Scientist: The target is a DNA-entry nuclease from Pseudomonadota.

Target sequence: MLSNPAPEPPPVEIEISRSRFPESATHIEEAQQAGKPSVLTIDRANAPANRRAALRGTPTQPGLDRDEYPGAMFNEGGKGASVKAINPSDNRGSGACMSSQCGGLPDGSKVHVKVTD

Starting binder: DLEAMRRFLDRSIAAVEETPDMDARARRSALRTLRRLRERLRAGRLTPRQRKFLEEKAEEGDPINFMELATPEWQAIRNEAMAQ

Computed backbone of the complex, before any changes:
């Protein structure tokens, strides 16, 4: 063989601020402590199916958003993801920040999700 | 149903407008798309793809999830809405 497969690049660090998004950050930490992975694989193509599977059996609550960890845009999300109803602005703000940090990364990219500050 | 789809769009537009952490270019793109879909719903001119999407989101009961705004499904919705 004239070449070997290139080694996988290290995961891109995705940071979620505890001071800015306390409920999202707490949920991430709780889910990771319960065994959900901290290194995730981007899988945008499957996100609608993942969200549907993750939220099955957890009805909406008035005034709250259903937060998923791992999120639906990740292969490790979907059925069995941790779901917690949290403050809408916290959930949406953290989701916007996570989405922005994943911008430009193709499907299959590895990310490491961590809570900071 | 039509009222549930309208509610999803109204709530999603409000959510985008109320989230300061969203990138400005992404916010503008999302708002244009959501507002165009609302126009099409009001006019009874949704395409089959747009109707299917809105029916599914209305059944979920949440406003648009911001992590879904970069998915191939959303990109198809956006491209179709902007071509109309």
């Amino acid at each position: 063989m004239l070449s070997n497969p290139a080694p996988e690049p290290p995961p891109v660090e995705i940071e979620i601020s505890r001071s800015r998004f306390p409920e999202s950050a707490t949920h991430i930490e709780e889910a990771q402590q319960a065994g959900k992975p901290s290194v995730l694989t981007i899988d945008r193509a499957n996100a609608p199916a993942n969200r549907r599977a993750a939220l099955r059996g957890t009805p909406t609550q008035p005034g709250l958003d259903r937060d998923e960890y791992p999120g639906a845009m990740f292969n490790e999300g979907g059925k069995g993801a941790s779901v917690k109803a949290i403050n809408p602005s916290d959930n949406r703000g953290s989701g916007a920040c996570m989405s922005s940090q994943c911008g430009g990364l193709p499907d299959g990219s590895k990310v490491h999700v961590k809570v900071t500050d | 149903d039509l009222e549930a789809m309208r509610r999803f769009l109204d709530r999603s537009i409000a959510a985008v407008e109320e989230t300061p952490d969203m990138d400005a270019r992404a916010r503008r793109s999302a708002l244009r798309t959501l507002r165009r879909l609302r126009e099409r719903l009001r006019a009874g001119r949704l395409t089959p793809r747009q109707r299917k999407f809105l029916e599914e989101k209305a059944e979920e009961g949440d406003p648009i999830n911001f992590m879904e705004l970069a998915t191939p499904e959303w990109q198809a919705i956006r491209n179709e809405a902007m071509a109309q």

Every structure and effect on binding discussed here is a computed prediction rather than a laboratory measurement.

Assuming the binder were built with p.Ala15Arg + p.Asp62Pro, would it beat the starting design, our parent?

Colleague: Probably not; it is predicted to fall far short, with no reliable bound structure. In the parent, Ala15 in helix 1 rests against target Arg92, and Asp62, in a loop, forms salt bridges with target Arg51 and Arg66. Arginine could repel Arg92 and proline has no charge to offer, so either might be responsible.

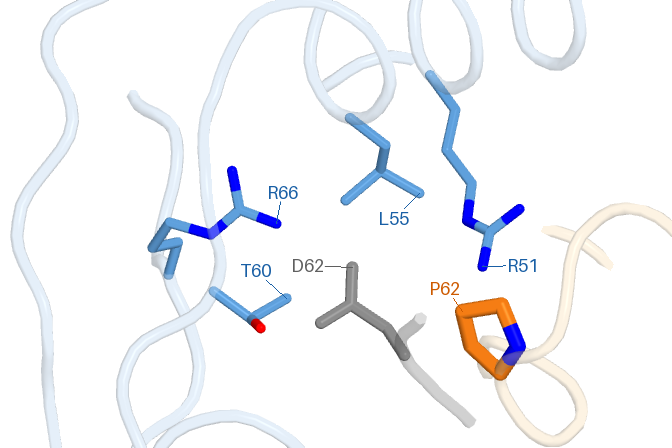
p.Asp62Pro near target Arg51, Leu55, Thr60 and Arg66, with the old side chain gray, the new one orange and target residues blue. Throughout, dashed lines are the polar contacts of just the one model drawn; the text counts only contacts that most of the models share.

Scientist: Does p.Glu60Trp + p.Glu68Phe push affinity up or down?

Colleague: Far down, as predicted, and the complex cannot be placed with confidence. The parent's Glu60, in helix 3, pairs with target Arg51 and hydrogen-bonds through its backbone to Arg66. Its Glu68, in helix 4, only grazes target Ala47, Pro48 and Arg51. Trading acids for bulky aromatics probably suits this positive patch poorly.

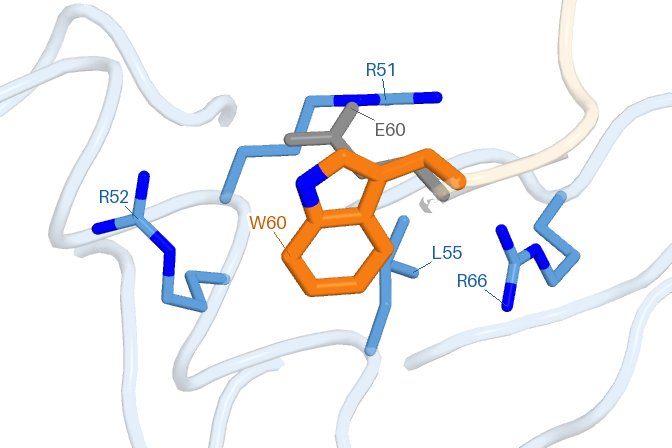
p.Glu60Trp beside target Arg51, Arg52, Leu55 and Arg66.

Scientist: Is p.Gly61Ala + p.Asp62Ser + p.Pro63Val + p.Pro72Gly a stronger binder than the parent, or a weaker one?

Colleague: A far weaker one in the prediction, again without a dependable pose. The binder gives up the charge of Asp62 and the ring of Pro72, which lies against target Arg44 and Ala45 from helix 5. Binder Gly61 and Pro63 only brush target Thr60 and Arg92, respectively, but may shape the loop. The effects can't be separated.

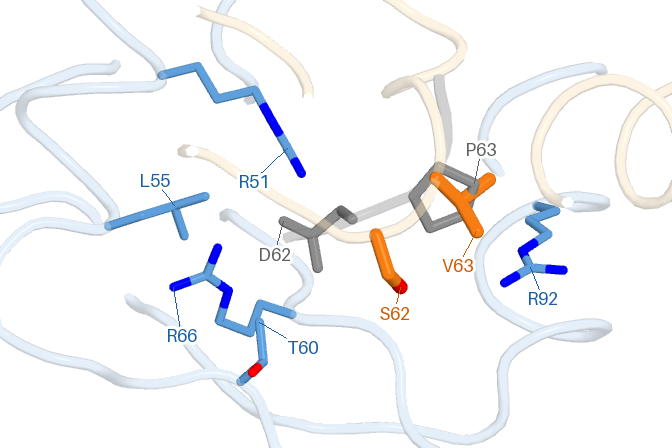
p.Asp62Ser and p.Pro63Val, laid onto the parent's pose, with target Arg51, Leu55, Thr60, Arg66 and Arg92.

Scientist: Claim: p.Met22Leu binds better than the parent. Agree or disagree?

Colleague: Agree, it is predicted to bind better, and it becomes the parent. Met22, in a binder loop, scarcely reaches target Ala96, whereas leucine packs against it. The branched side chain may fit that small hydrophobic spot more snugly. The gain comes even though binder Lys57 approaches the like-charged target Arg51, and binder Asn65 and Thr71 lose their packing on target Arg51 and Arg44.

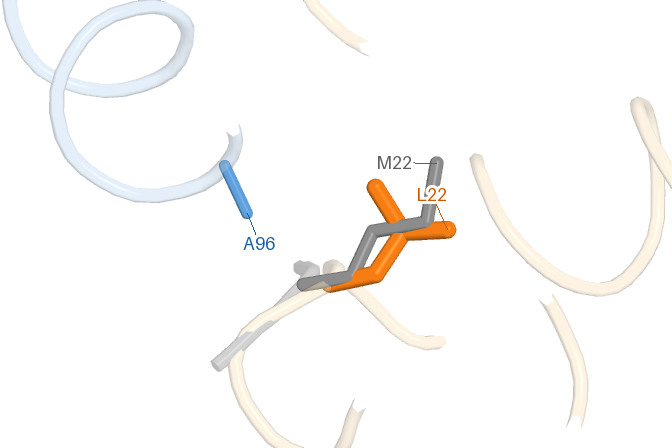
p.Met22Leu next to target Ala96.

Scientist: What happens to affinity with p.Glu60Phe + p.Asp62Asn + p.Ala70Asp + p.Pro72Ile?

Colleague: Predicted affinity falls sharply. Binder Phe60 keeps the backbone hydrogen bond and packs against target Arg52 and Leu55, but the salt bridges from positions 60 and 62 vanish, the likeliest cause. Binder Asp70 hardly meets target Arg44, like the alanine before it, and Ile72 retains only target Ala45. Binder Thr19 and Asp21 also slip off target Arg92 and Gly93.

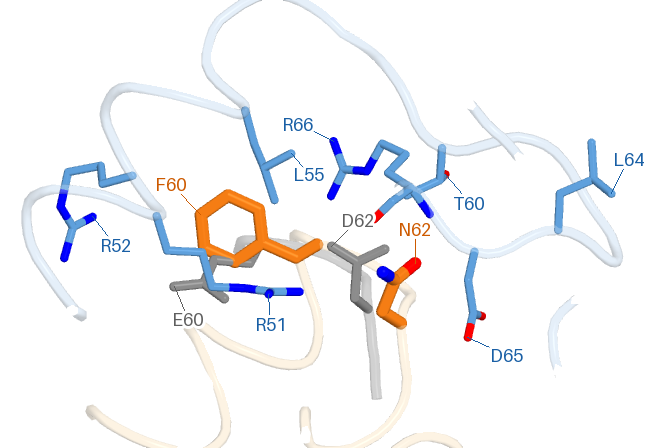
p.Glu60Phe and p.Asp62Asn among target Arg51, Arg52, Leu55, Asp65 and Arg66.

Scientist: Would p.Leu22Phe + p.Glu56Tyr + p.Lys57Met + p.Ala70Val beat the parent?

Colleague: Probably not; it is expected to fall short, though several contacts look attractive. Binder Tyr56 packs against target Pro48 and Arg52, Met57 removes the like charge near target Arg51, and Val70 settles against target Arg44. Binder Glu59 even gains a salt bridge to target Arg52. However, Phe22 makes only glancing contact with target Ala96, and binder Glu73 leaves target Pro48. Losing leucine's fit may matter, but it isn't isolated here.

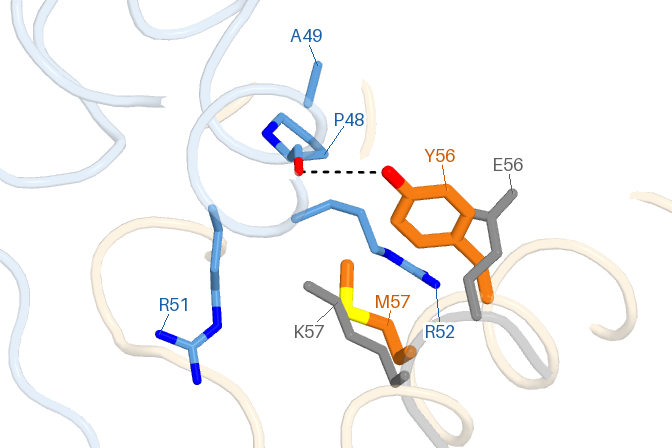
p.Glu56Tyr and p.Lys57Met facing target Pro48, Ala49, Arg51 and Arg52.

Scientist: I'd welcome your opinion on whether p.Glu56Asp alone moves affinity up or down.

Colleague: Neither direction, the prediction suggests, so the parent stays. Glu56, in binder helix 3, just skims target Arg52, and the shorter aspartate has no lasting contact. There seems to be little to lose.

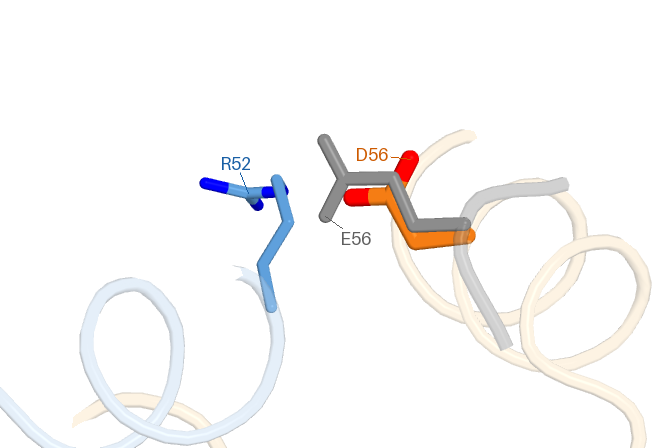
p.Glu56Asp near target Arg52.

Scientist: Which better describes p.Glu60Gln + p.Asp62Tyr: stronger than the parent, or weaker?

Colleague: Much weaker, as modelled. Binder Gln60 preserves the backbone hydrogen bond to target Arg66, and Tyr62 leans on target Asp65, but neither forms a salt bridge. Neutral polar groups and extra packing apparently cannot replace the pair of acids.

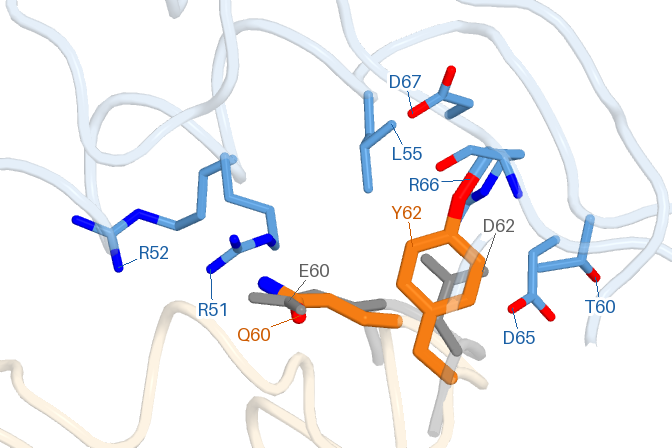
p.Asp62Tyr and p.Glu60Gln with target Arg51, Arg52, Leu55, Asp65 and Arg66.

Scientist: Suppose I claim that p.Ala15Val improves on the parent. Do you agree?

Colleague: I disagree; it is predicted to bind worse. Both alanine and valine pack against target Arg92, so the contacts don't explain it. Room may be tight there, or the beta-branched valine may suit the binder's helix less well.

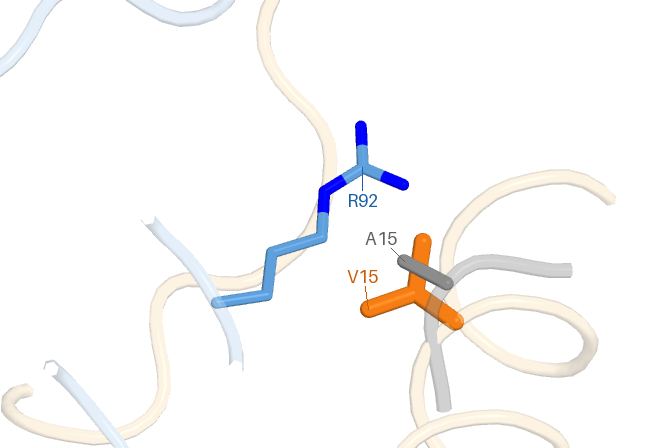
p.Ala15Val against target Arg92.

Scientist: What happens to affinity when p.Glu73Asp is introduced?

Colleague: Computed affinity holds steady, and we keep the parent. Either acid, in binder helix 5, rests on target Pro48, so this contact seems to tolerate a shorter side chain.

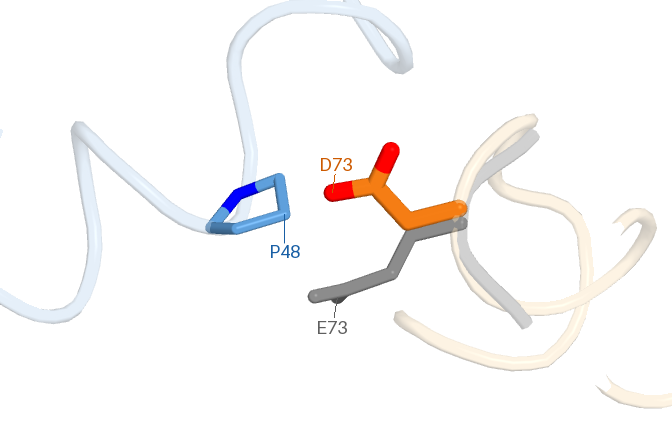
p.Glu73Asp beside target Pro48.

Scientist: If p.Asp62Thr were built, would it outdo the parent?

Colleague: Probably not; the prediction puts it far behind. Threonine only brushes target Arg51 and Thr60, and the salt bridges to Arg51 and Arg66 are gone. Binder Glu60 gains a backbone hydrogen bond to target Thr60, and binder Pro63 meets target Arg92 as Thr19 leaves it. This mutation stands alone, so it shows that position 62 matters in itself, most likely through its charge.

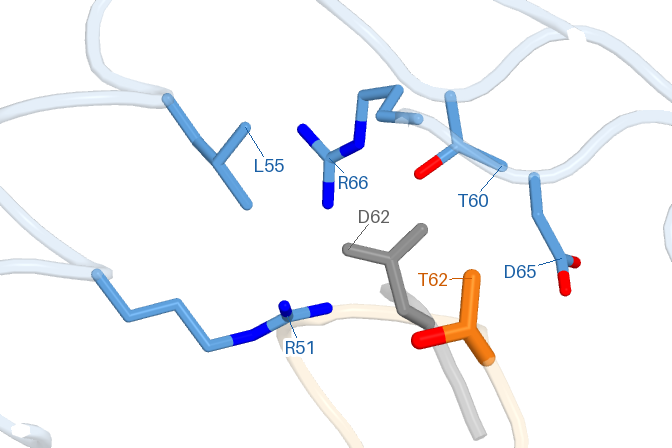
p.Asp62Thr amid target Arg51, Leu55, Thr60, Asp65 and Arg66.

Scientist: Would you expect p.Asp21Glu + p.Asp62Glu to send affinity up or down?

Colleague: Up, by prediction, making this the new parent. Binder Glu21 keeps the salt bridge to target Arg20 and the packing on Gly93 and Cys97, and adds contact with target Phe21. Binder Glu62 still pairs with target Arg51 and Arg66, and now packs against Asp65 and Arg66 and hydrogen-bonds to the Arg66 backbone. Binder Arg11 also no longer sits close to target Arg92. The longer acids' reach may outweigh Glu62's closeness to the negative Asp65, though neither mutation can take sole credit.

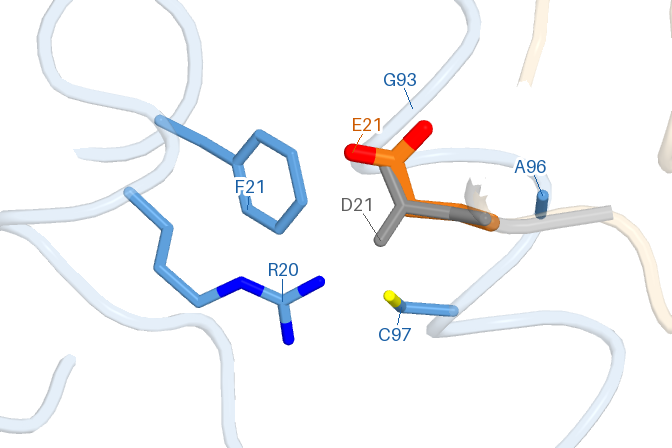
p.Asp21Glu with target Arg20, Phe21, Gly93, Ala96 and Cys97.

Scientist: Is p.Ala15Phe + p.Glu21Met + p.Met67Lys + p.Pro72Ala stronger or weaker than that parent?

Colleague: It is predicted to be far weaker, with no trustworthy complex. Phenylalanine may crowd target Arg92, and methionine cannot form a salt bridge with target Arg20. Lysine puts a positive charge where binder Met67, in helix 4, lies against target Met73, Gly95 and Met98, and the binder's Pro72 ring goes too. Any of these could contribute.

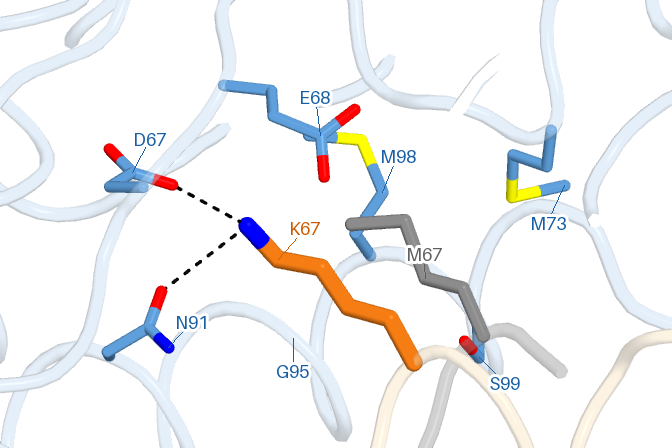
p.Met67Lys near target Asp67, Glu68, Met73, Gly95 and Met98.

Scientist: Claim: p.Glu62Lys is a better binder than the parent. Agree or disagree?

Colleague: Disagree; its predicted binding is far worse, and no convincing pose emerges. Reversing the charge where the binder pairs with target Arg51 and Arg66 presumably turns attraction into repulsion. The nearby target Asp65 appears unable to compensate.

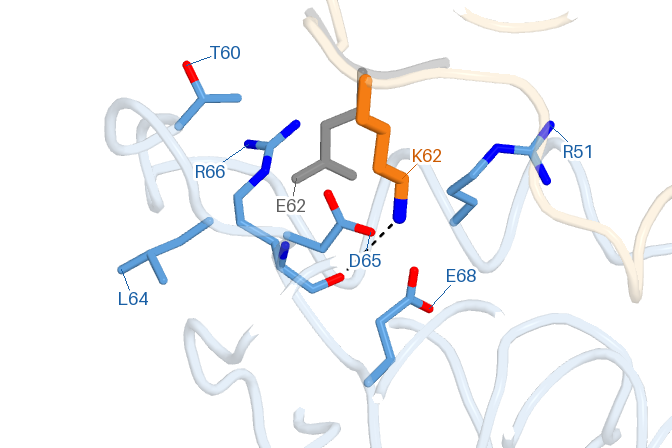
p.Glu62Lys among target Arg51, Thr60, Leu64, Asp65, Arg66 and Glu68.

Scientist: What does p.Glu21Lys + p.Asn65Pro + p.Phe66Val + p.Met67His do to affinity?

Colleague: Predicted affinity stays about level, so the parent remains. Binder Lys21 loses the salt bridge and sits near the like-charged target Arg20, yet packs against it and Cys97. Binder Pro65 rests on target Arg51 as asparagine does, Val66 adds target Gly95 to Arg92 and Ala96, and His67 touches target Ala72 and Met73 but not Gly95 or Met98. Binder Pro20 also meets target Gly93. Gains may offset losses, but the Arg20 salt bridge looks dispensable in this combination.

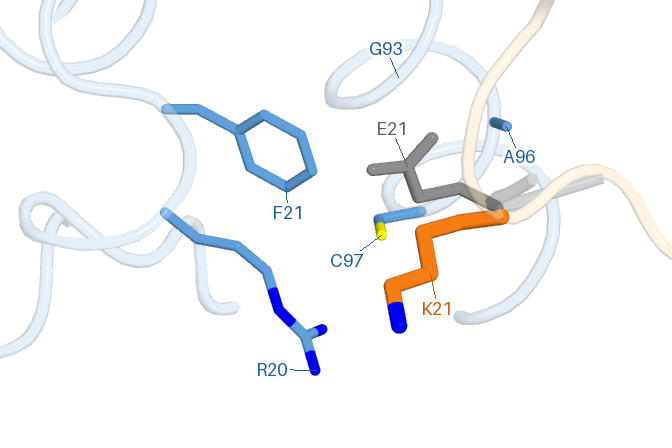
p.Glu21Lys facing target Arg20, Phe21, Gly93, Ala96 and Cys97.

Scientist: Assuming p.Ala26Val + p.Asn65Pro + p.Phe66Met + p.Met67Glu were built, would it beat the parent?

Colleague: Most likely, yes; it is predicted to bind better, and these mutations are kept. Position 26, in binder helix 2, has no lasting target contact before or after. Binder Pro65 stays on target Arg51, Met66 takes over phenylalanine's packing on target Arg92 and Ala96, and Glu67 keeps target Met73 and Gly95 but loses Met98. These contacts don't account for the gain. Proline might stiffen the loop, or the added acid might suit an arginine-rich surface, but neither is tested alone.

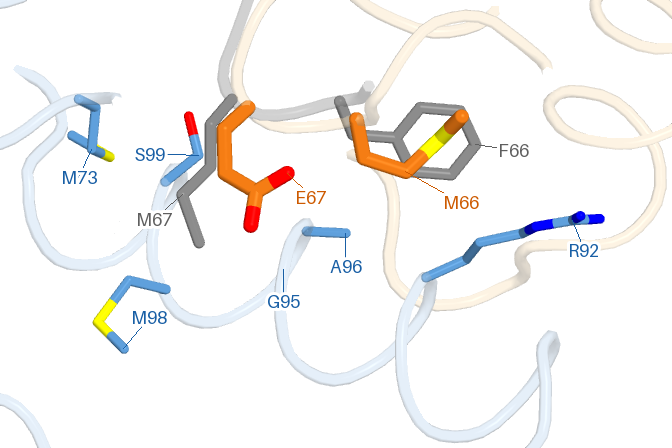
p.Met67Glu and p.Phe66Met with target Met73, Arg92, Gly95, Ala96, Met98 and Ser99.

Scientist: Which design is best overall?

Colleague: That last one, which has a confidently modelled interface and is predicted to bind far better than the start. It carries p.Asp21Glu + p.Met22Leu + p.Ala26Val + p.Asn65Pro + p.Asp62Glu + p.Phe66Met + p.Met67Glu.

Final binder: DLEAMRRFLDRSIAAVEETPELDARVRRSALRTLRRLRERLRAGRLTPRQRKFLEEKAEEGEPIPMEELATPEWQAIRNEAMAQ

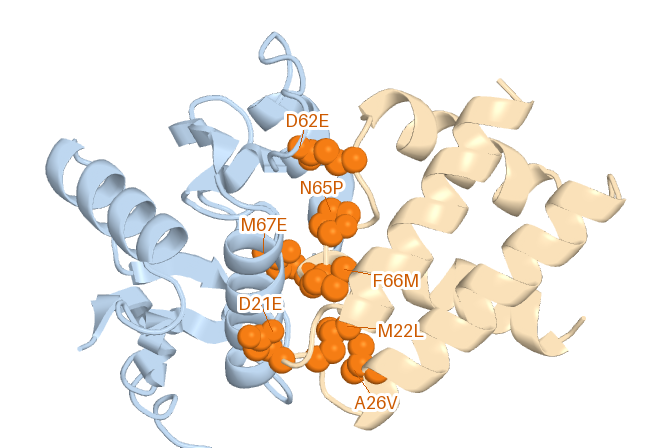
The final complex, with the target pale blue, the binder pale orange and side chains that differ from the start as orange spheres.

Scientist: So what does this target want from a binder?

Colleague: Above all, the predictions favor an acid at binder position 62, facing target Arg51 and Arg66. The best design has glutamate there, and every design without an acid there fares far worse. They also favor keeping binder Glu60 beside it, although that residue is never changed alone.

Along the target helix bearing Arg92 and Ala96, they favor a small alanine at binder position 15 and leucine at 22, with packing from Thr19 and a hydrophobic residue at 66. Binder Glu21 against target Arg20 and Glu67 against target Met73 belong to the best design, but both positions accept other chemistry in at least one combination. Binder Pro72, against target Arg44 and Ala45, seems worth keeping, though it is only ever replaced alongside other mutations, while positions 56 and 73 accept either acid.

The predictions argue against neutralizing or reversing the charge at 62, enlarging position 15, and trading the salt bridges to target Arg51 and Arg66 for aromatic packing.